# Nanobody design against a Micrococcales HIRAN domain-containing protein

Target sequence: MTTRTRVKGSAYAVSDAERARYGGREHLLIAEPDNEADPSAVAAYGKGHRVGYLSTARAASLAPLLAQLPGDAFRVTGSSTTSSTIVLWVDVPKVEPLRRFVRSSA

Starting nanobody (both chains are numbered sequentially): QVQLQESGGGLVQAGGSLRLSCAASGTISNIPFMGWYRQAPGKERELVAGIYINGEPDYADSVKSRFTISRDNAKNTVYLQMNSLKPEDTAVYYCAANLKGGRGPEYWGQGTQVTVSS

In silico complex, binder last:
């Protein structure tokens, strides 16, 4: 039970070349609770490189749950689509299933 | 600032093993990703292996199953165990670290030479 979610990269100067090289079929979502500018931020990583962030709205619902997991992190499947630019997507669990997962992992 | 110090490089025969170490020091509290990149002459620097703050690794396809990365968070140190080495693995190996607020590796070690003879 997942929602396909866009990874926002251009506001963070992530190029098409970086998305192609480091984006892929799996990504790690990492909450940044110690981020002074935005404690709800959720970054997406591929092959050790940050390829973008989730939108503020999506991150706000997920970040508190991710922060209860080891490393504030959750591995997700991903994909890309290409037209005039490369867009990265991640398959984010819906909030209710993720909350149950977090509780059972406690 | 963060300083990265590599050790463990050298000359080894094909089929042999080496273990690289990289210790991070300086003003740091959290490193979301730390790992190893390599660069052979005339080629671009490429990711070899890295490890996230939750202990999950990423490997280049060419080294998967032969190399193992691990991380000691208490020491801010990563280790790369390189087994079944091939001449193609010959390169300068750089330790690299991402810090909070950066999008990719912002700190680099000076590099350590790994040479694999046939």
């Amino acid at each position: 039970m997942t929602t396909r979610t866009r990874v926002k990269g251009s506001a963070y100067a992530v190029s098409d070349a970086e998305r192609a090289r480091y984006g892929g079929r799996e990504h790690l979502l990492i909450a940044e609770p110690d981020n002074e500018a935005d404690p709800s931020a959720v970054a997406a990583y591929g092959k050790g490189h940050r390829v973008g962030y989730l939108s503020t709205a999506r991150a706000a619902s997920l970040a508190p749950l991710l922060a209860q997991l080891p490393g504030d992190a959750f591995r997700v499947t991903g994909s890309s689509t290409t037209s005039s630019t490369i867009v990265l997507w991640v398959d984010v669990p819906k909030v209710e299933p993720l909350r149950r997962f977090v509780r059972s992992s406690a | 600032q963060v300083q990265l110090q590599e050790s463990g490089g050298g000359l080894v025969q094909a089929g042999g093993s080496l273990r690289l170490s990289c210790a991070a020091s300086g003003t740091i509290s959290n490193i979301p990703f730390m790992g190893w990149y390599r660069q052979a002459p005339g080629k671009e620097r490429e990711l070899v292996a890295g490890i996230y703050i939750n202990g999950e690794p990423d490997y280049a396809d060419s080294v998967k199953s032969r190399f193992t990365i691990s991380r000691d968070n208490a020491k801010n140190t990563v280790y790369l165990q390189m087994n079944s080495l091939k001449p193609e693995d010959t390169a300068v190996y750089y330790c690299a670290a991402n810090l909070k607020g950066g999008r990719g590796p912002e700190y680099w070690g000076q590099g350590t030479q790994v040479t694999v003879s046939s």

All structures here are computed, and every change in binding is a prediction rather than a measurement.

Trial 1. Combining P32V in CDR1 with Y52K, N54Q and E56G in CDR2 is predicted to bind far more weakly than the starting design, and yields no reliable pose. Originally, P32 rests on target Y45, N54 on target L28 and A73, and E56 forms a salt bridge with target R75. Y52 lies against target L28, Y45 and G48 and hydrogen-bonds to the backbone of target K47 and G48. Losing that ring and the acidic side chain is plausibly costly, though no mutation is isolated.

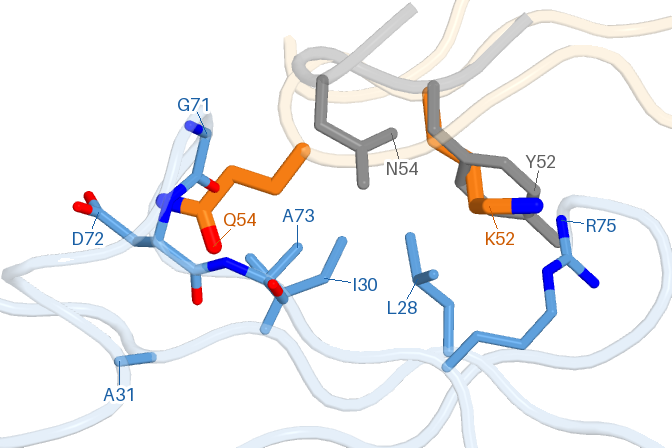
Y52K and N54Q overlaid on the earlier pose near target L28, A73 and R75, with old side chains gray, new ones orange and target residues blue. The close-ups each come from a single predicted structure, whose polar contacts are dashed; the text follows the consensus of the predictions, so the two can differ.

Trial 2. F33L in CDR1 is computed to be strongly unfavorable, leaving the binder's placement uncertain. F33 lies on target G48. Glycine has no side chain, so its exposed backbone may suit a flat ring better than a branched leucine.

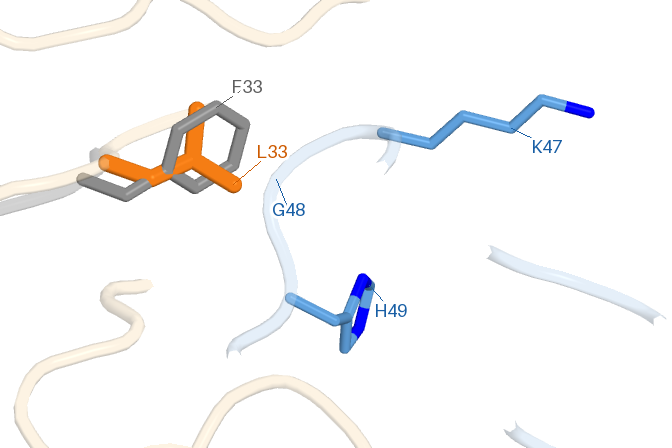
F33L beside target K47, G48 and H49.

Trial 3. With G102P in CDR3, predicted affinity falls sharply and no dependable complex emerges. G102 only grazes target R50, so lost contacts explain little. Proline restricts the backbone and may disturb the loop in this sequence context.

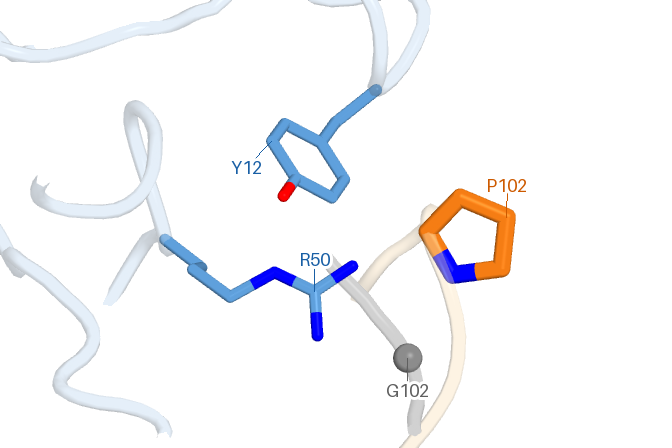
G102P on the earlier pose, near target Y12 and R50.

Trial 4. G102P returns with E56D and D58L in CDR2 and K100R in CDR3, and predicted binding is improved. The shorter D56 keeps the salt bridge to target R75, while L58 replaces a hydrogen bond to the backbone of target K47 with nonpolar contact against that residue. K100 only brushed target D34, whereas R100 makes a backbone hydrogen bond to target R50. P102 settles against target V14 and E18, its backbone bonding to target H49. The framework gives up its links from Y37 to target H49 and from E44 and R45 to target R21. Proline's effect evidently depends on the accompanying changes, and all four mutations carry forward in the best design so far.

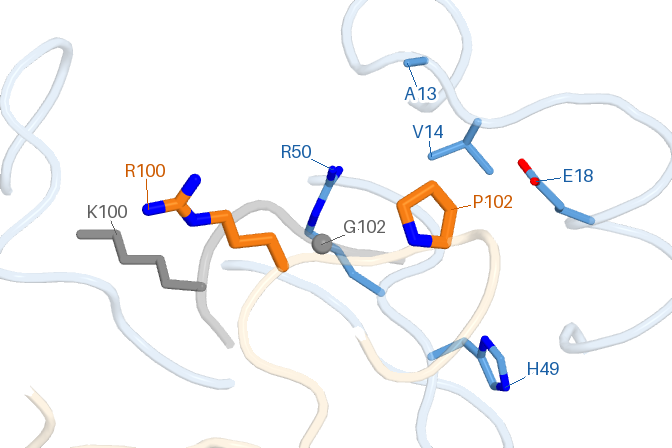
K100R and G102P near target V14, E18, H49 and R50, with the old binder laid onto the new pose.

Trial 5. Pairing F33L with R103T in CDR3 greatly reduces predicted binding, with no trustworthy pose. The pair removes the ring over target G48 and the arginine lying against target E18. F33L was already damaging alone in the starting design, so little can be concluded about threonine.

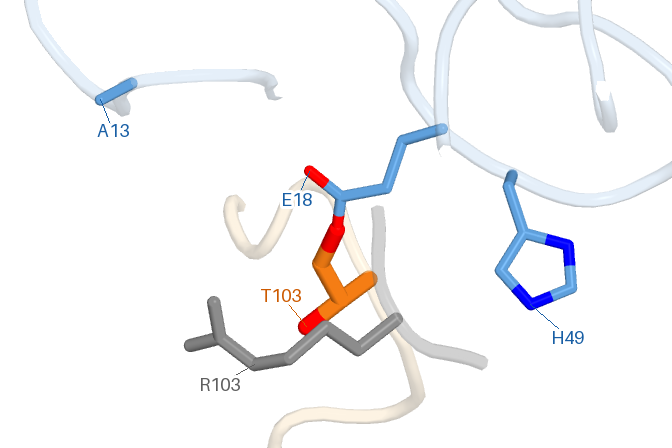
R103T near target A13, E18 and H49.

Trial 6. N54L, P57R, L58F and P102V together are predicted to bind much more weakly, and the geometry is unresolved. The set alters contacts from N54 to target L28 and A73, L58 to target K47, and P102 to target V14 and E18. P57 has no steady contact, but replacing both prolines could loosen the loops.

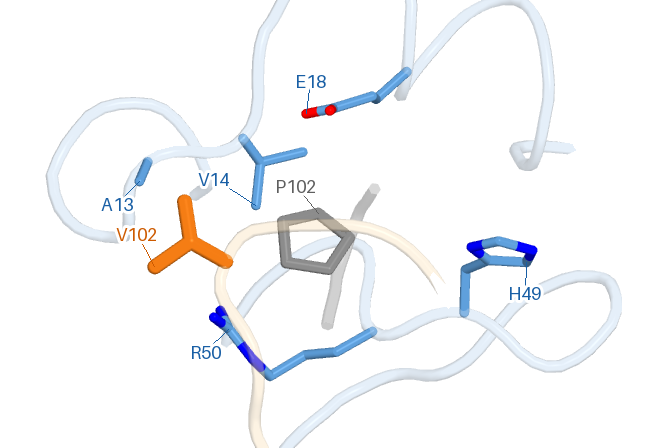
P102V on the earlier pose, beside target V14, E18, H49 and R50.

Trial 7. For N54Q, L58Y, G101Q and P102N, predicted affinity drops steeply and the binder finds no convincing position. Larger side chains replace those against target L28, A73 and K47. G101, which skims target H49 and R50, gains a side chain just as its neighbor loses proline's rigidity. Crowding or a reshaped CDR3 could be responsible.

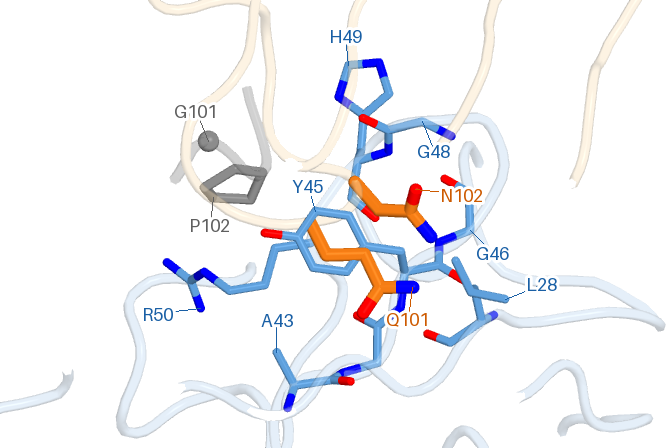
P102N and G101Q on the earlier pose, near target Y45, H49 and R50.

Trial 8. M34T, at the end of CDR1, is computed to be favorable. Neither methionine nor threonine touches the target steadily, so contacts do not explain the gain. The smaller residue may influence how neighboring F33 is held. T34 joins the best design so far.

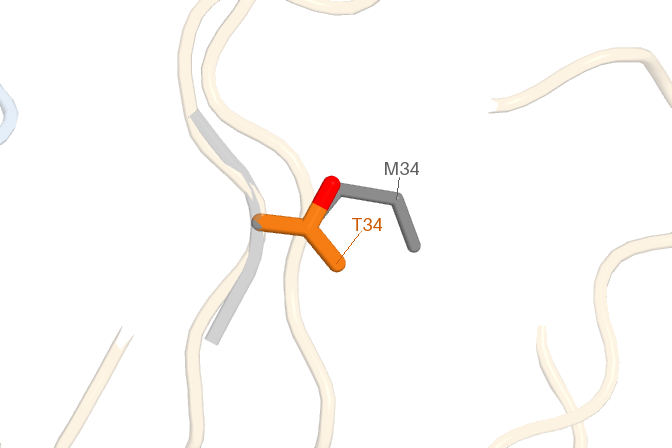
M34T, with no target residue close enough to be drawn.

Trial 9. With P32R and I53Y in CDR2, predicted binding is heavily reduced. R32 keeps the contact with target Y45 and reaches target I30, while Y53 stays on target G71 but loses the contact I53 had with I30. Framework L47 now touches target K47, and R100 forms a salt bridge with target D34. These additions do not compensate, perhaps because the bulkier side chains fit poorly around target I30.

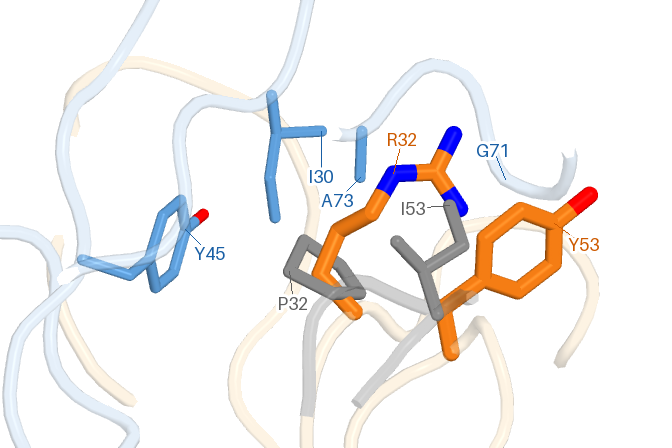
I53Y and P32R near target I30, Y45 and G71.

Trial 10. The CDR3 pair N98H and P102D is computed to be highly unfavorable, without a credible pose. N98 hydrogen-bonds to the backbone of target G48, a bond that histidine may not reproduce. P102 now only brushes target V14 and R50, but aspartate would add negative charge in a loop near target E18. Either change could matter.

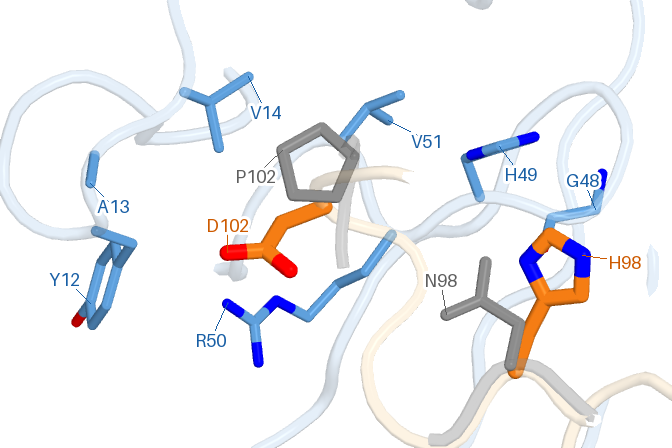
P102D and N98H on the earlier pose, near target V14, G48 and R50.

Trial 11. R100E alone makes predicted affinity fall a long way. The backbone hydrogen bond to target R50 survives, which points to the side chain. Position 100 has approached target D34 in earlier models, so reversing its charge may turn attraction into repulsion.

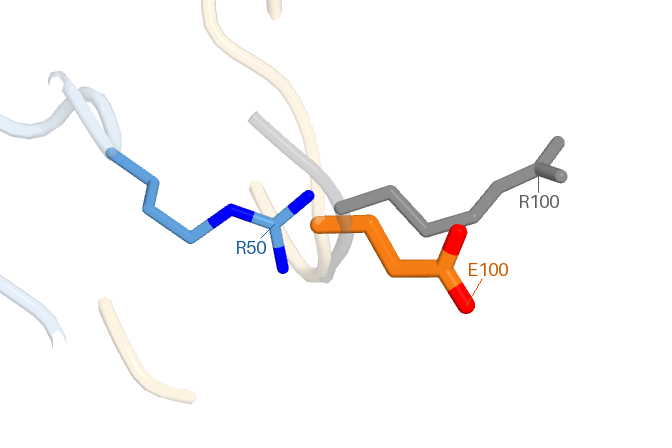
R100E beside target R50.

Trial 12. A variant carrying I53L, D56E, L99F and R103Y is predicted to bind far more weakly, and its pose is in doubt. I53L reshapes the side chain on target I30 and G71, and D56E lengthens the one paired with target R75. Aromatic rings replace L99, which just reaches target Y45, and R103, here only loosely touching target A13 and E18. Glutamate 56 made the salt bridge in the starting design, so the other changes seem likelier causes.

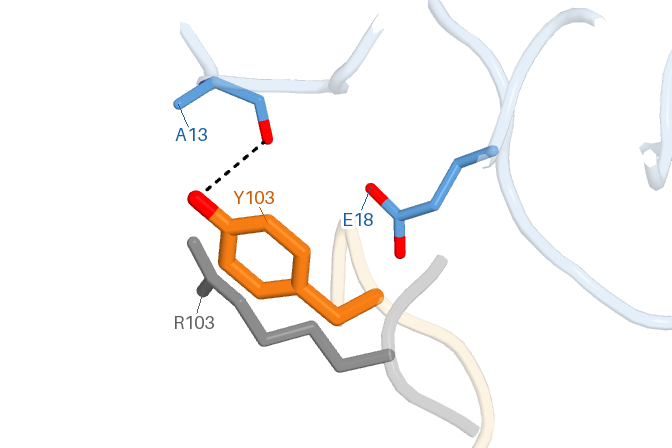
R103Y near target A13 and E18.

Trial 13. R103K leaves predicted binding essentially unchanged. Lysine forms a salt bridge with target E18, where arginine made only slight contact, and R100 gains one with target E32. The charge pairing is sensible but brings no clear benefit, so the best design so far keeps R103.

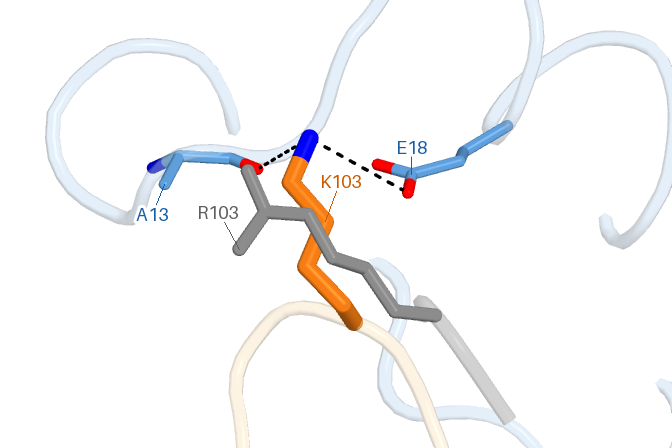
R103K near target A13 and E18.

Trial 14. With F33T, predicted binding is severely reduced and no pose can be trusted. A small polar residue can hardly cover target G48 as phenylalanine does. Together with F33L, this suggests that the site needs a broad, flat side chain.

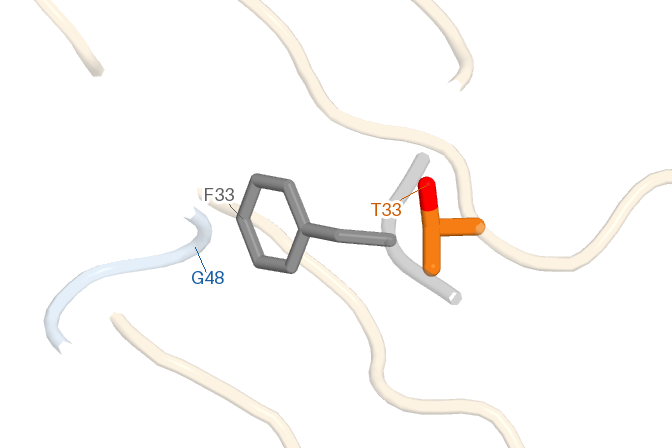
F33T on the earlier pose, beside target G48.

Trial 15. R100D is computed to be very unfavorable. Like glutamate, aspartate retains the backbone hydrogen bond to target R50. Acids of different length give similar outcomes, supporting the inference that positive charge suits this position near target E32 and D34.

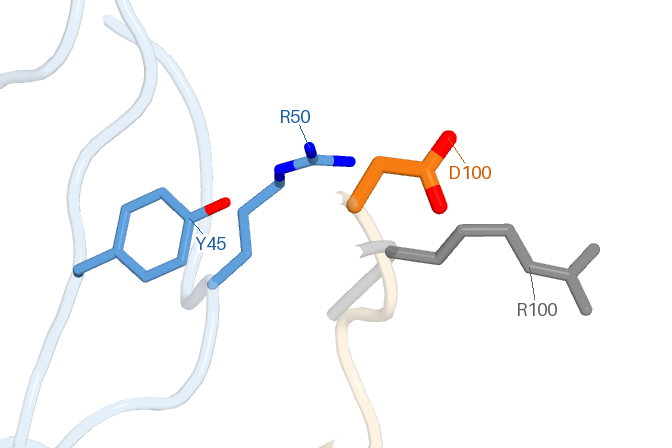
R100D near target Y45 and R50.

Trial 16. When P32R, Y52I, D56S and R100I are combined, predicted affinity falls drastically and the complex is poorly defined. Besides enlarging the residue on target Y45, the set removes the tyrosine that bonds to the backbone of target K47 and G48, the acid facing target R75, and the positive charge at 100. Their separate costs are unknown.

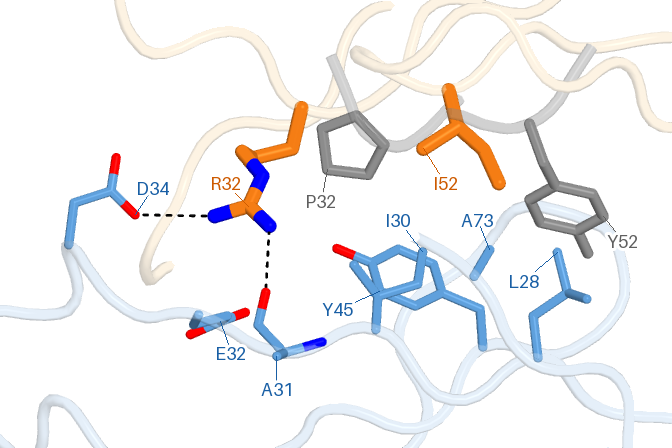
Y52I and P32R near target L28, I30 and Y45.

Trial 17. N54L with P105N in CDR3 is predicted to bind much more weakly, again with no settled pose. N54 fits against target L28, P70 and A73, while P105 lightly touches target H49. Leucine might seem suited to that nonpolar patch, but asparagine and proline may both help shape their loops.

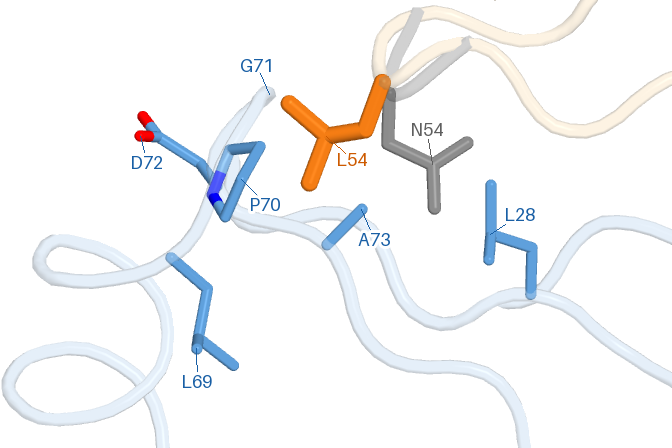
N54L on the earlier pose, near target L28, P70 and A73.

Trial 18. With P32A and P102R, the nanobody is predicted to bind more tightly. A32 preserves the contact with target Y45. R102 only skims target Y45 and R50, much as proline skimmed target V14 and R50. The larger changes lie elsewhere: R100 now rests on target I30 and hydrogen-bonds to the backbone of target A31, and L47 meets target K47. D56 loses its packing against target R75 but retains the salt bridge. The gain may come from the loops reseating, and both mutations enter the best design so far.

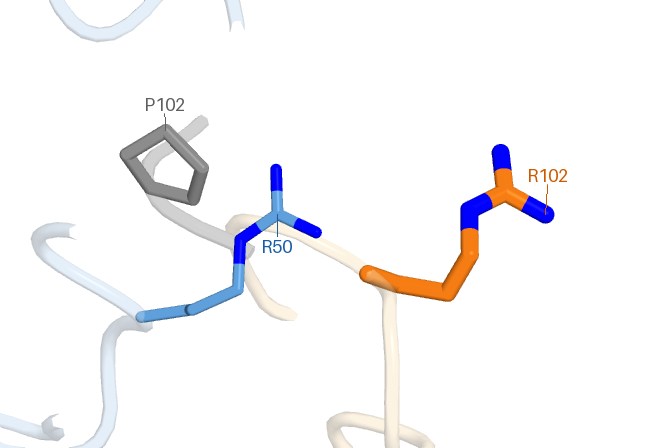
P102R beside target R50, with the old binder laid onto the new pose.

Trial 19. After D56Y and R103L, predicted affinity stays about level. Y56 trades the salt bridge for packing on target R75 and hydrogen bonds to target E26 and R75. L103 keeps the contact with target A13 and the backbone pairing with target R50. It gives up the salt bridge that R103 now makes with target E18 and a hydrogen bond to the A13 backbone, but also removes a positive charge close to R50. These effects may cancel, and neither mutation is kept.

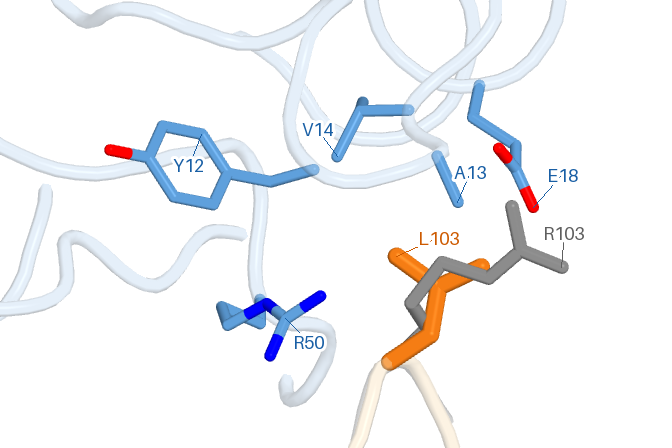
R103L near target A13, E18 and R50.

The best design overall comes from trial 18. It differs from the start by P32A, M34T, E56D, D58L, K100R and G102R, has a confidently modelled interface, and is predicted to bind far more tightly.

Final sequence: QVQLQESGGGLVQAGGSLRLSCAASGTISNIAFTGWYRQAPGKERELVAGIYINGDPLYADSVKSRFTISRDNAKNTVYLQMNSLKPEDTAVYYCAANLRGRRGPEYWGQGTQVTVSS

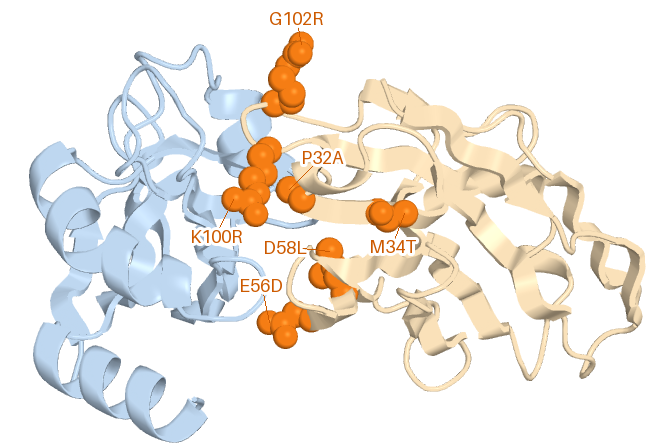
The final complex, with the target pale blue, the binder pale orange and side chains that differ from the start shown as orange spheres.

The predictions favor a binder that covers the target's stretch from Y45 to R50. Aromatic F33 lies over target G48, while Y52 and N98 hydrogen-bond to the exposed target backbone there. Small A32 sits on target Y45, and L47 and L58 lie against target K47. I53 and N54 cover target L28, I30, G71 and A73. The evidence for F33 is direct, whereas most of these positions changed only in combinations.

The predictions also favor a positive side chain at 100, where the final arginine reaches target I30 and A31 and forms a salt bridge with target D72. CDR3 backbone bonds from G101 and R103 hold target R50. Threonine is preferred to methionine at 34, despite making no steady contact. There is more latitude at 56, where aspartate or tyrosine engages target R75, and at 103, where lysine is tolerated, as is leucine alongside Y56. The clearest things to avoid are an acid at 100 and a smaller, nonaromatic residue at 33. Replacing Y52 or enlarging residues 32 and 53 also warrants caution, and any choice at 102 needs judging together with the rest of the sequence.